# Side-chain requirements for a nanobody against a LytTR family regulator

The nanobody covers a surface of loops and short helical stretches on a LytTR family transcriptional regulator from *Spirosoma*, where an acidic, polar patch adjoins a more hydrophobic one. All structures and outcomes here are computed rather than measured.

Target sequence: MKRSSHAAQIQHNFDPDQILYLAGDVNYCTVYLLDGRAILSSRTLKWYSNRWPCFIRIHKGYLINPAYVHNCIVLSSILAYMIMHNGARLPIGRRRISQVIQELGFGLPAYGRTSSYLLVAS

Starting nanobody: QVQLVESGGGMVQPGGSLRLSCAASGFTFSNALMHWVRRAPGKGPEWVSTIGYTGSTTSYADSVEGRFTISRDNAKNTLYLQMNSLKPEDTALYYCAKGYRLSPRGNYDYWGQGTQVTVSS

Structure prediction before any mutation:
């Protein structure tokens, strides 16, 4: 049985369809997959963001796949969270909240599309 | 400029099959989450199916699961819907849609003009 033989071939070419979100630190990130696995990658969030422009950088430490967003909870103009389909509650960077809400279509008139949905915590 | 053009609709008897196509241009197709949405006479839009960026993940409305198959060809910038075992209830104008599905109702940025599917004996 091969142990860590794939460490030198750390998966950098994930199928983006299988990714819920990525959580980063300065020089690397963890890839959270649909099947529940969390895989360490030697690439940065910036590297993946350039590779998958469809993913949204919601925080300096988080890059999300918008296909698997459940909803967004807005507590104030400087405090909001993205809720992923697996229940993960990810902070949205304070300076990114307005842009992320606009980019994902929350609260905007949806010409030719269905209404956006925004949850405000009670 | 984003353009989505649906084709392949027509009249078919119950139990028949049709294959819809959607030609996409004006954006990087492989970076887009794609959907089929339908509108039956006198009704609002109903989500039918969604396919991920690479085509390896798909999802379907309960009413069509097992009968419809969504697929994409990223080299040809084309989205497909194979519809088998068609029922009169599937009669609708079918739209190709680009966007995110962020809530139970969905949230789509762009739609095509639609292609009519009519299932009647």
């Amino acid at each position: 049985m091969k142990r860590s033989s794939h460490a030198a071939q750390i998966q950098h070419n994930f199928d983006p369809d299988q990714i819920l979100y990525l959580a980063g630190d300065v020089n690397y990130c963890t890839v959270y997959l649909l099947d529940g696995r969390a895989i360490l990658s030697s690439r940065t969030l910036k590297w993946y963001s350039n590779r998958w422009p469809c993913f949204i950088r919601i925080h300096k430490g988080y890059l999300i796949n918008p296909a698997y967003v459940h909803n967004c909870i807005v507590l104030s103009s400087i405090l909001a969270y993205m809720i992923m389909h697996n229940g993960a509650r990810l902070p949205i960077g304070r300076r990114r909240i307005s842009q992320v809400i606009q980019e994902l279509g929350f609260g905007l008139p949806a010409y030719g599309r269905t209404s956006s949905y925004l949850l405000v915590a009670s | 400029q984003v353009q989505l053009v649906e084709s392949g609709g027509g009249m078919v008897q119950p139990g028949g099959s049709l294959r819809l196509s959607c030609a996409a241009s004006g954006f990087t197709f492989s970076n887009a989450l794609m959907h089929w949405v339908r509108r039956a006479p006198g009704k609002g839009p109903e989500w039918v199916s969604t396919i991920g960026y690479t085509g390896s993940t798909t999802s379907y409305a309960d009413s069509v699961e097992g009968r419809f198959t969504i697929s994409r060809d990223n080299a040809k910038n084309t989205l497909y819907l194979q519809m088998n075992s068609l029922k009169p209830e599937d009669t609708a104008l079918y739209y190709c849609a680009k966007g995110y599905r962020l809530s139970p109702r969905g949230n789509y940025d762009y739609w095509g003009q639609g292609t009519q599917v009519t299932v009647s004996s």

Initially, binder residues Y53 to T57 in CDR2, the second binding loop, form hydrogen bonds centred on target D15, D17 and Q18. Binder L33 in CDR1 rests on target A67, while binder Y100 and L102 in CDR3 cover target P66, V69, L104 and F106. Each variant is made from the baseline, the best design so far. Residues belong to the binder unless marked as the target's.

## 1. S103A

S103A leaves predicted affinity about the same. The CDR3 serine only grazes target S115, and alanine has no lasting contact in the shifted pose, so the hydroxyl appears to contribute little. The baseline stays.

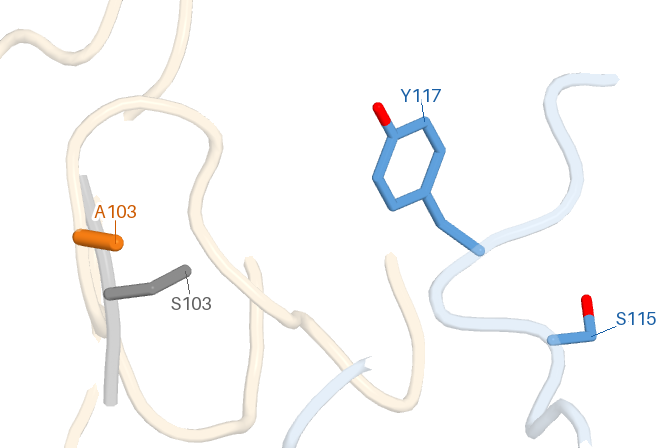
S103A near target S115 and Y117, with the old side chain gray, the new one orange and target residues blue. Throughout, dashed lines are the polar contacts of just the one model drawn; the description keeps to bonds found in a majority of the models.

## 2. L102Y

With L102Y, the modelled interaction is essentially unchanged. Leucine in CDR3 lies against target V69, L104 and F106; as the pose shifts, tyrosine keeps all but target L104. The larger ring seems tolerated without benefit and is not adopted.

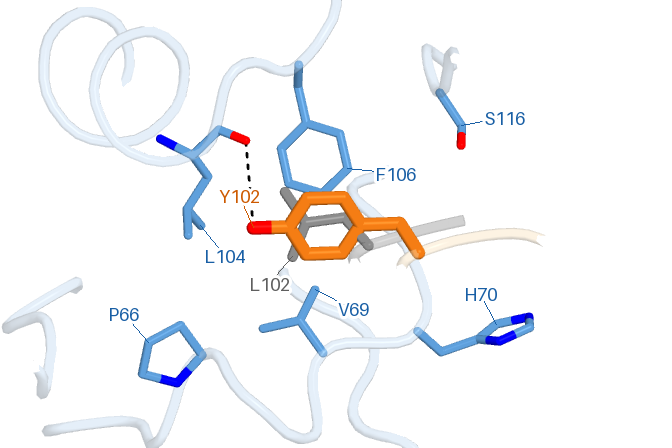
L102Y among target V69, L104 and F106.

## 3. S56L and Y100W

Predicted affinity falls sharply with S56L and Y100W, and both are dropped. Leucine cannot reproduce the serine hydroxyl's hydrogen bonds to target D15, D17 and Q18, while tryptophan enlarges a ring that lies against target P66 and L104. No reliable pose emerges, and either mutation could be responsible.

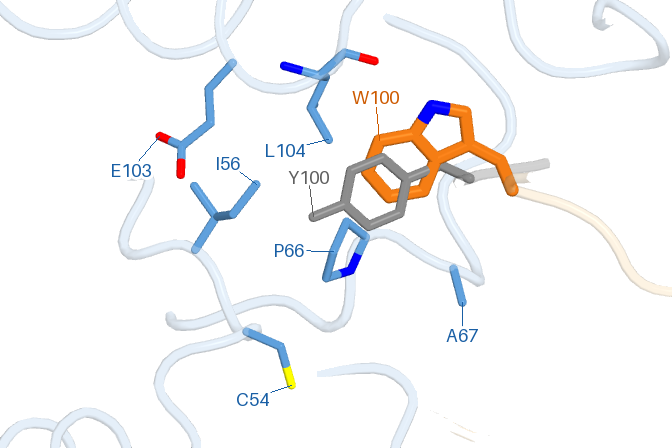
Y100W with target P66, E103 and L104.

## 4. G52S

The G52S variant is expected to be a much weaker binder and is discarded. The CDR2 glycine just brushes target D17, and the serine variant cannot be placed with confidence. A side chain here may crowd the loop or disturb a backbone shape that suits glycine.

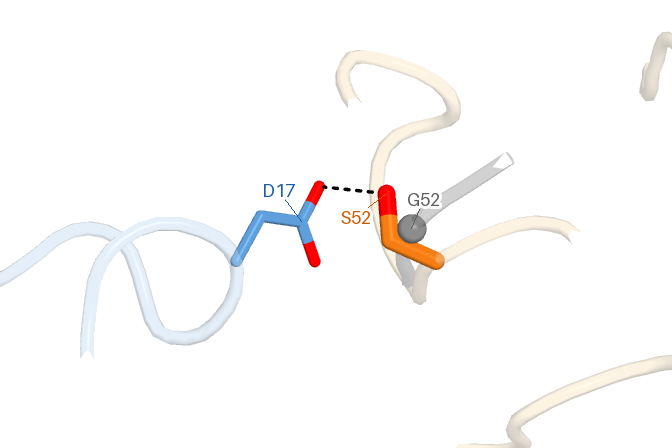
G52S beside target D17.

## 5. Y100L and G106P

Together, Y100L and G106P in CDR3 make little difference to predicted affinity, so the baseline stands. Leucine only skims the surface, giving up tyrosine's packing against target P66 and L104, and position 106 has no steady contact before or after. The pose shifts and binder L102 leaves target F106, suggesting that these hydrophobic contacts are dispensable or compensated.

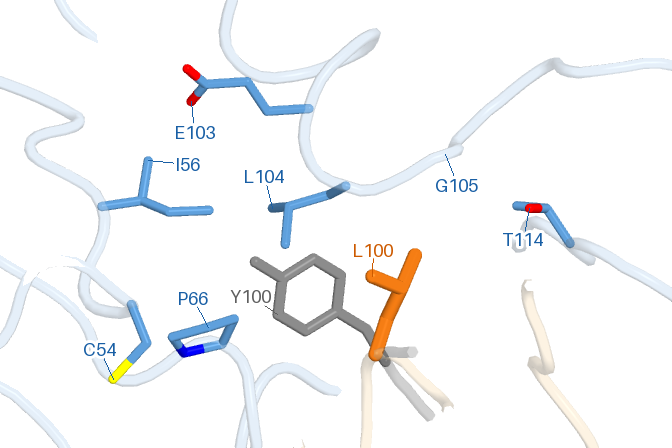
Y100L near target P66, E103 and L104.

## 6. Y53P and L102A

The modelled interaction gets far weaker with Y53P and L102A, and neither is kept. Y53 lies against target C54 and hydrogen-bonds to target D17 and N65. Proline removes its ring and constrains the CDR2 backbone, while alanine shortens a hydrophobic CDR3 side chain. Both could plausibly do harm, but the resulting pose is uncertain.

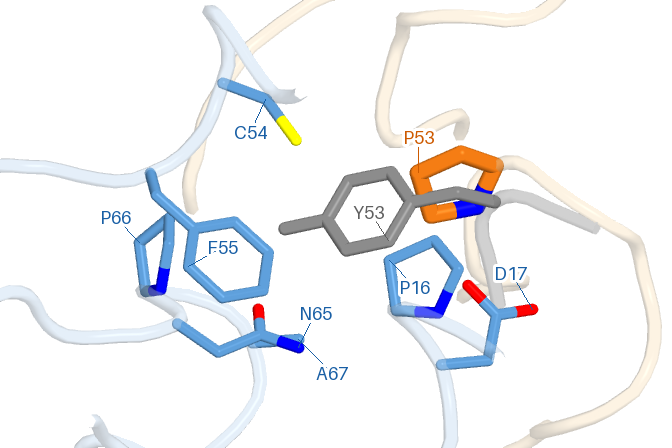
Y53P with target D17, C54 and N65.

## 7. R101V

R101V makes predicted affinity fall steeply and is set aside. This CDR3 arginine has no persistent target contact, and the variant has no dependable pose, so contacts do not explain the result. An effect on loop conformation is possible.

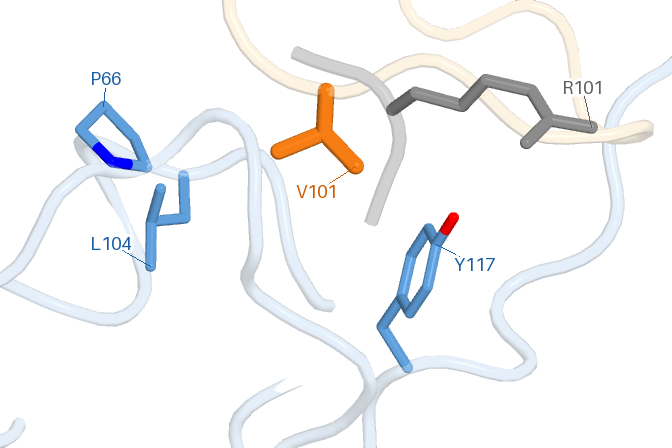
R101V with target P66, L104 and Y117.

## 8. N31Y

Predicted affinity rises with N31Y, which enters the baseline. Asparagine in CDR1 scarcely reaches target P53 and C54, whereas tyrosine settles against target P53 in an adjusted pose. Aromatic rings pack well against proline, which probably accounts for the gain.

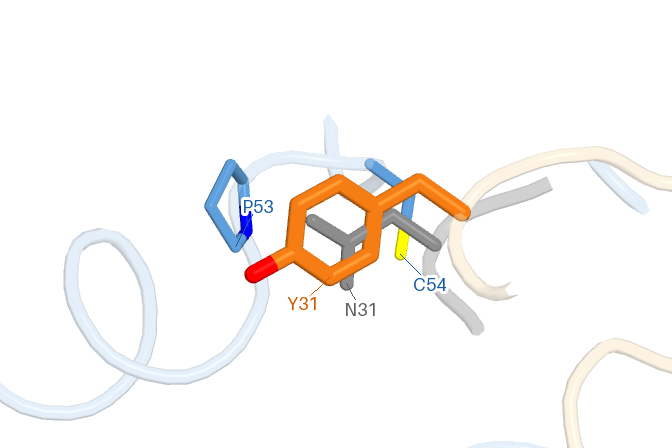
N31Y beside target P53 and C54.

## 9. Y31L and L33F

Combining Y31L and L33F is expected to give a far weaker binder, so the baseline holds. Leucine removes the ring that meets target P53, and phenylalanine adds bulk where L33 already touches target A67. Lost packing and crowding in CDR1 are both possible, with no trustworthy pose to distinguish them.

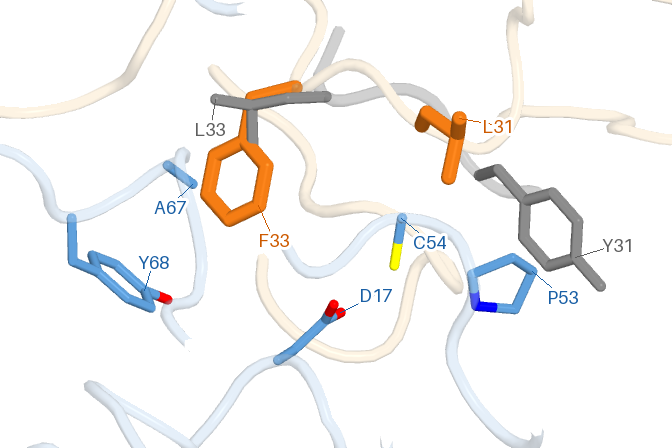
Y31L and L33F with target P53, C54 and A67.

## 10. T57V and L102M

With T57V and L102M, the modelled interaction gets stronger, and both are carried forward. Valine, similar in shape to threonine, keeps the contacts with target D17 but loses the hydrogen bond to target Y68. Methionine trades target V69 and F106 for packing against target A67 and Y68, and forms a main-chain hydrogen bond with target A67.

As the pose shifts, binder Y100 leaves target P66 and L104, and binder N107 loses its hydrogen bond to target G105. A better-seated CDR3 may outweigh these losses, although neither mutation is tested alone.

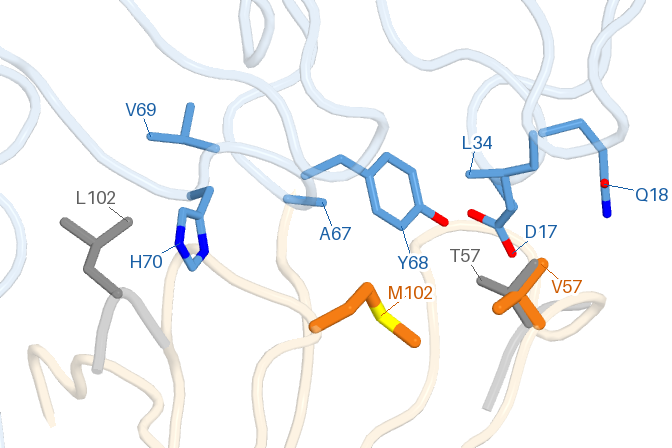
T57V and L102M with target D17, A67 and Y68.

## 11. S56R and Y100F

Predicted affinity falls greatly with S56R and Y100F, and the pair is dropped. Arginine replaces the small serine bonded to target D15, D17 and Q18. Y100 now meets target A67 through its backbone, as phenylalanine also could, so S56R is the likelier cause, though no credible pose is available to support this.

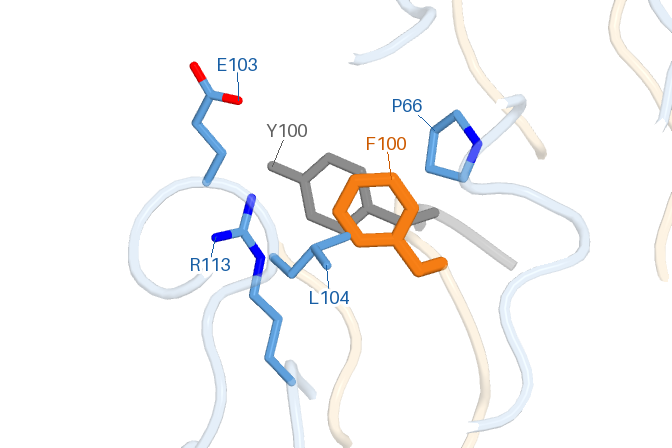
Y100F, laid onto the earlier design's pose, near target P66, E103 and L104.

## 12. V57L and N107D

The variant carrying V57L and N107D is expected to be a weaker binder and is not retained. In the shifted pose, leucine rests on target Y68 and loses valine's contacts with target D17. In CDR3, aspartate meets target Y117, whereas asparagine grazed target L104. Leucine may fit CDR2 less well, but the added negative charge could also matter.

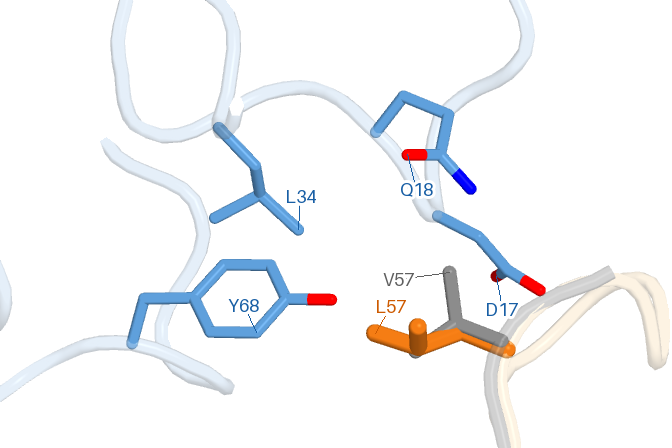
V57L near target D17 and Y68.

## 13. Y53Q and R101F

Y53Q with R101F makes the modelled interaction much weaker, leaving the baseline in place. Glutamine still contacts target D17 and C54 but loses the hydrogen bond to target N65. Position 101 moves from target Y117 to target P66 and A67.

The pose also shifts, separating binder Y31 from target C54 and breaking the backbone hydrogen bonds of binder V57 and M102. The disruption spans all three loops and cannot be assigned to either mutation.

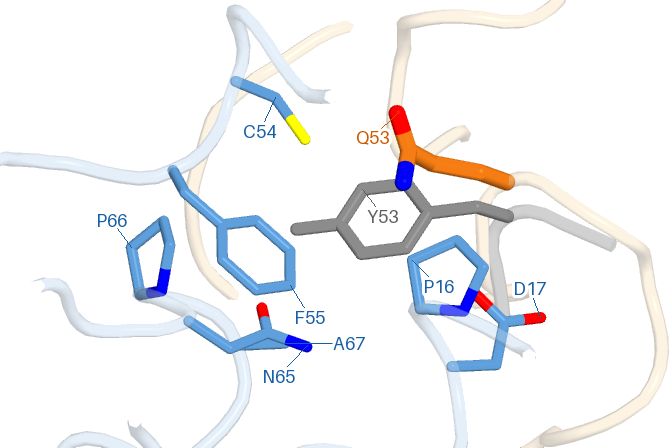
Y53Q with target D17, C54 and N65.

## 14. Y31V and S103A

Predicted affinity falls with Y31V and S103A, so neither is adopted. Tyrosine covers target P53 and C54, whereas valine hardly reaches the latter. Alanine loses faint contacts with target A67 and H85, and the shifted pose restores the bond from binder N107 to target G105. Since S103A alone was neutral on an earlier baseline, the missing ring is the likelier cause.

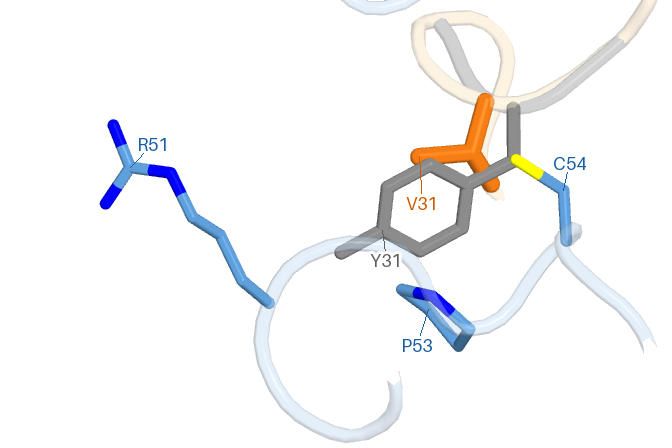
Y31V near target R51, P53 and C54.

## 15. T54K and S103Q

The modelled interaction gets weaker with T54K and S103Q, and the baseline is kept. Lysine still lies against target D15, P16 and D17 but lacks threonine's side-chain hydrogen bonds to the aspartates. In the altered pose, glutamine meets target H85, binder Y53 gains target A67, and binder V57 loses its backbone bond to target D17. The acidic patch may prefer a well-placed hydroxyl to a positive charge, although T54K is not isolated.

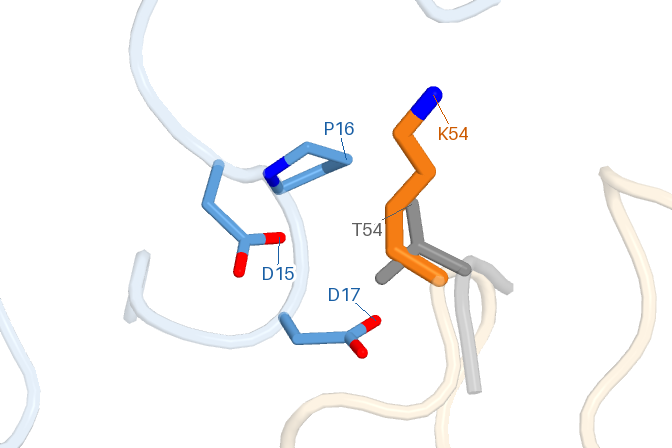
T54K beside target D15, P16 and D17.

## 16. S56R

S56R alone is expected to produce a far weaker binder and is rejected. Arginine forms a salt bridge with target D15 and keeps the backbone bond to target D17, but the pose shifts and serine's side-chain hydrogen bonds disappear. Charge pairing apparently cannot replace that compact network. This mutation would suffice to explain variant 11.

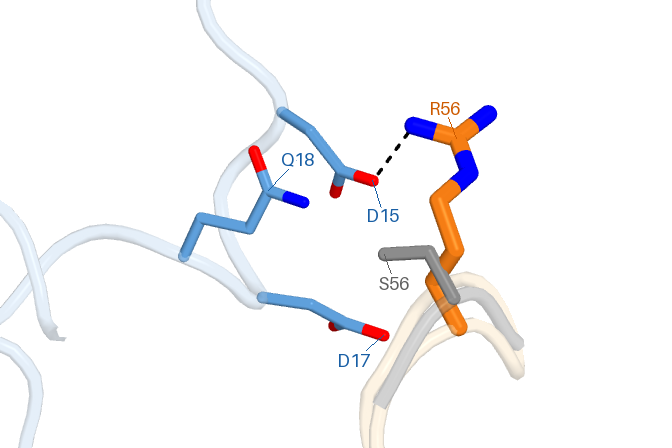
S56R with target D15, D17 and Q18.

## 17. Y100R and R105Y

With Y100R and R105Y, predicted affinity rises, and both CDR3 mutations are kept. Arginine preserves the main-chain bond to target A67 and, in a shifted pose, lies along target E103, forming a salt bridge and a hydrogen bond to its backbone. Position 105 exchanges a glancing contact with target S116 for packing against target H70. Charge pairing and aromatic packing may both contribute.

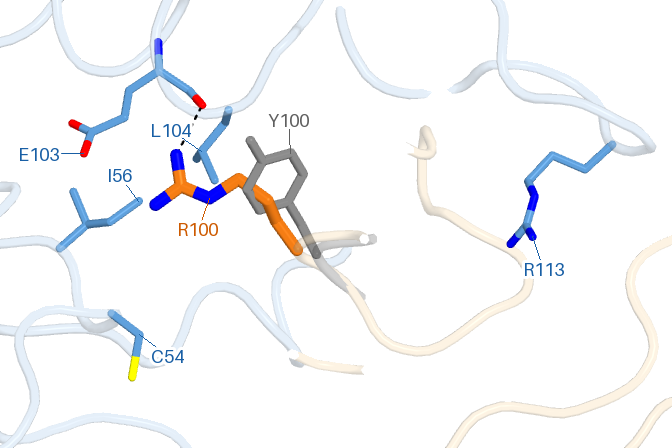
Y100R near target E103, L104 and R113.

## What the target asks of a binder

The best design is variant 17, which carries N31Y, T57V, Y100R, L102M and R105Y. Its interface is confidently modelled, and its predicted affinity is far above that of the start.

Final nanobody: QVQLVESGGGMVQPGGSLRLSCAASGFTFSYALMHWVRRAPGKGPEWVSTIGYTGSVTSYADSVEGRFTISRDNAKNTLYLQMNSLKPEDTALYYCAKGRRMSPYGNYDYWGQGTQVTVSS

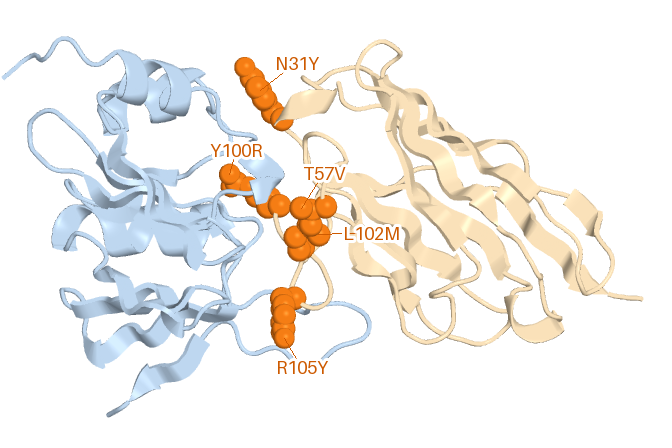
The final complex, with the target pale blue, the binder pale orange and side chains that differ from the start as orange spheres.

The predictions favor a compact CDR2 that hydrogen-bonds to target D15, D17 and Q18, with hydroxyls at binder positions 54 and 56, glycine at 52, and tyrosine at 53 reaching target N65. Valine suits position 57. In CDR1, they favor an aromatic ring at 31 against target P53 and C54, with L33 retained over target A67.

CDR3 accepts more variation. The favored arrangement has M102 against target A67 and Y68, R100 paired with target E103, and Y105 against target H70, although each arrived alongside another mutation. Binder Y108 and framework residues P45 and W111 complete the interface around target Y111.

The predictions argue against adding a side chain at 52 or placing long cationic residues on the acidic patch merely to match its charge. They also caution against replacing R101 or removing the rings at 31 and 53, since every variant containing such a change is expected to bind more weakly.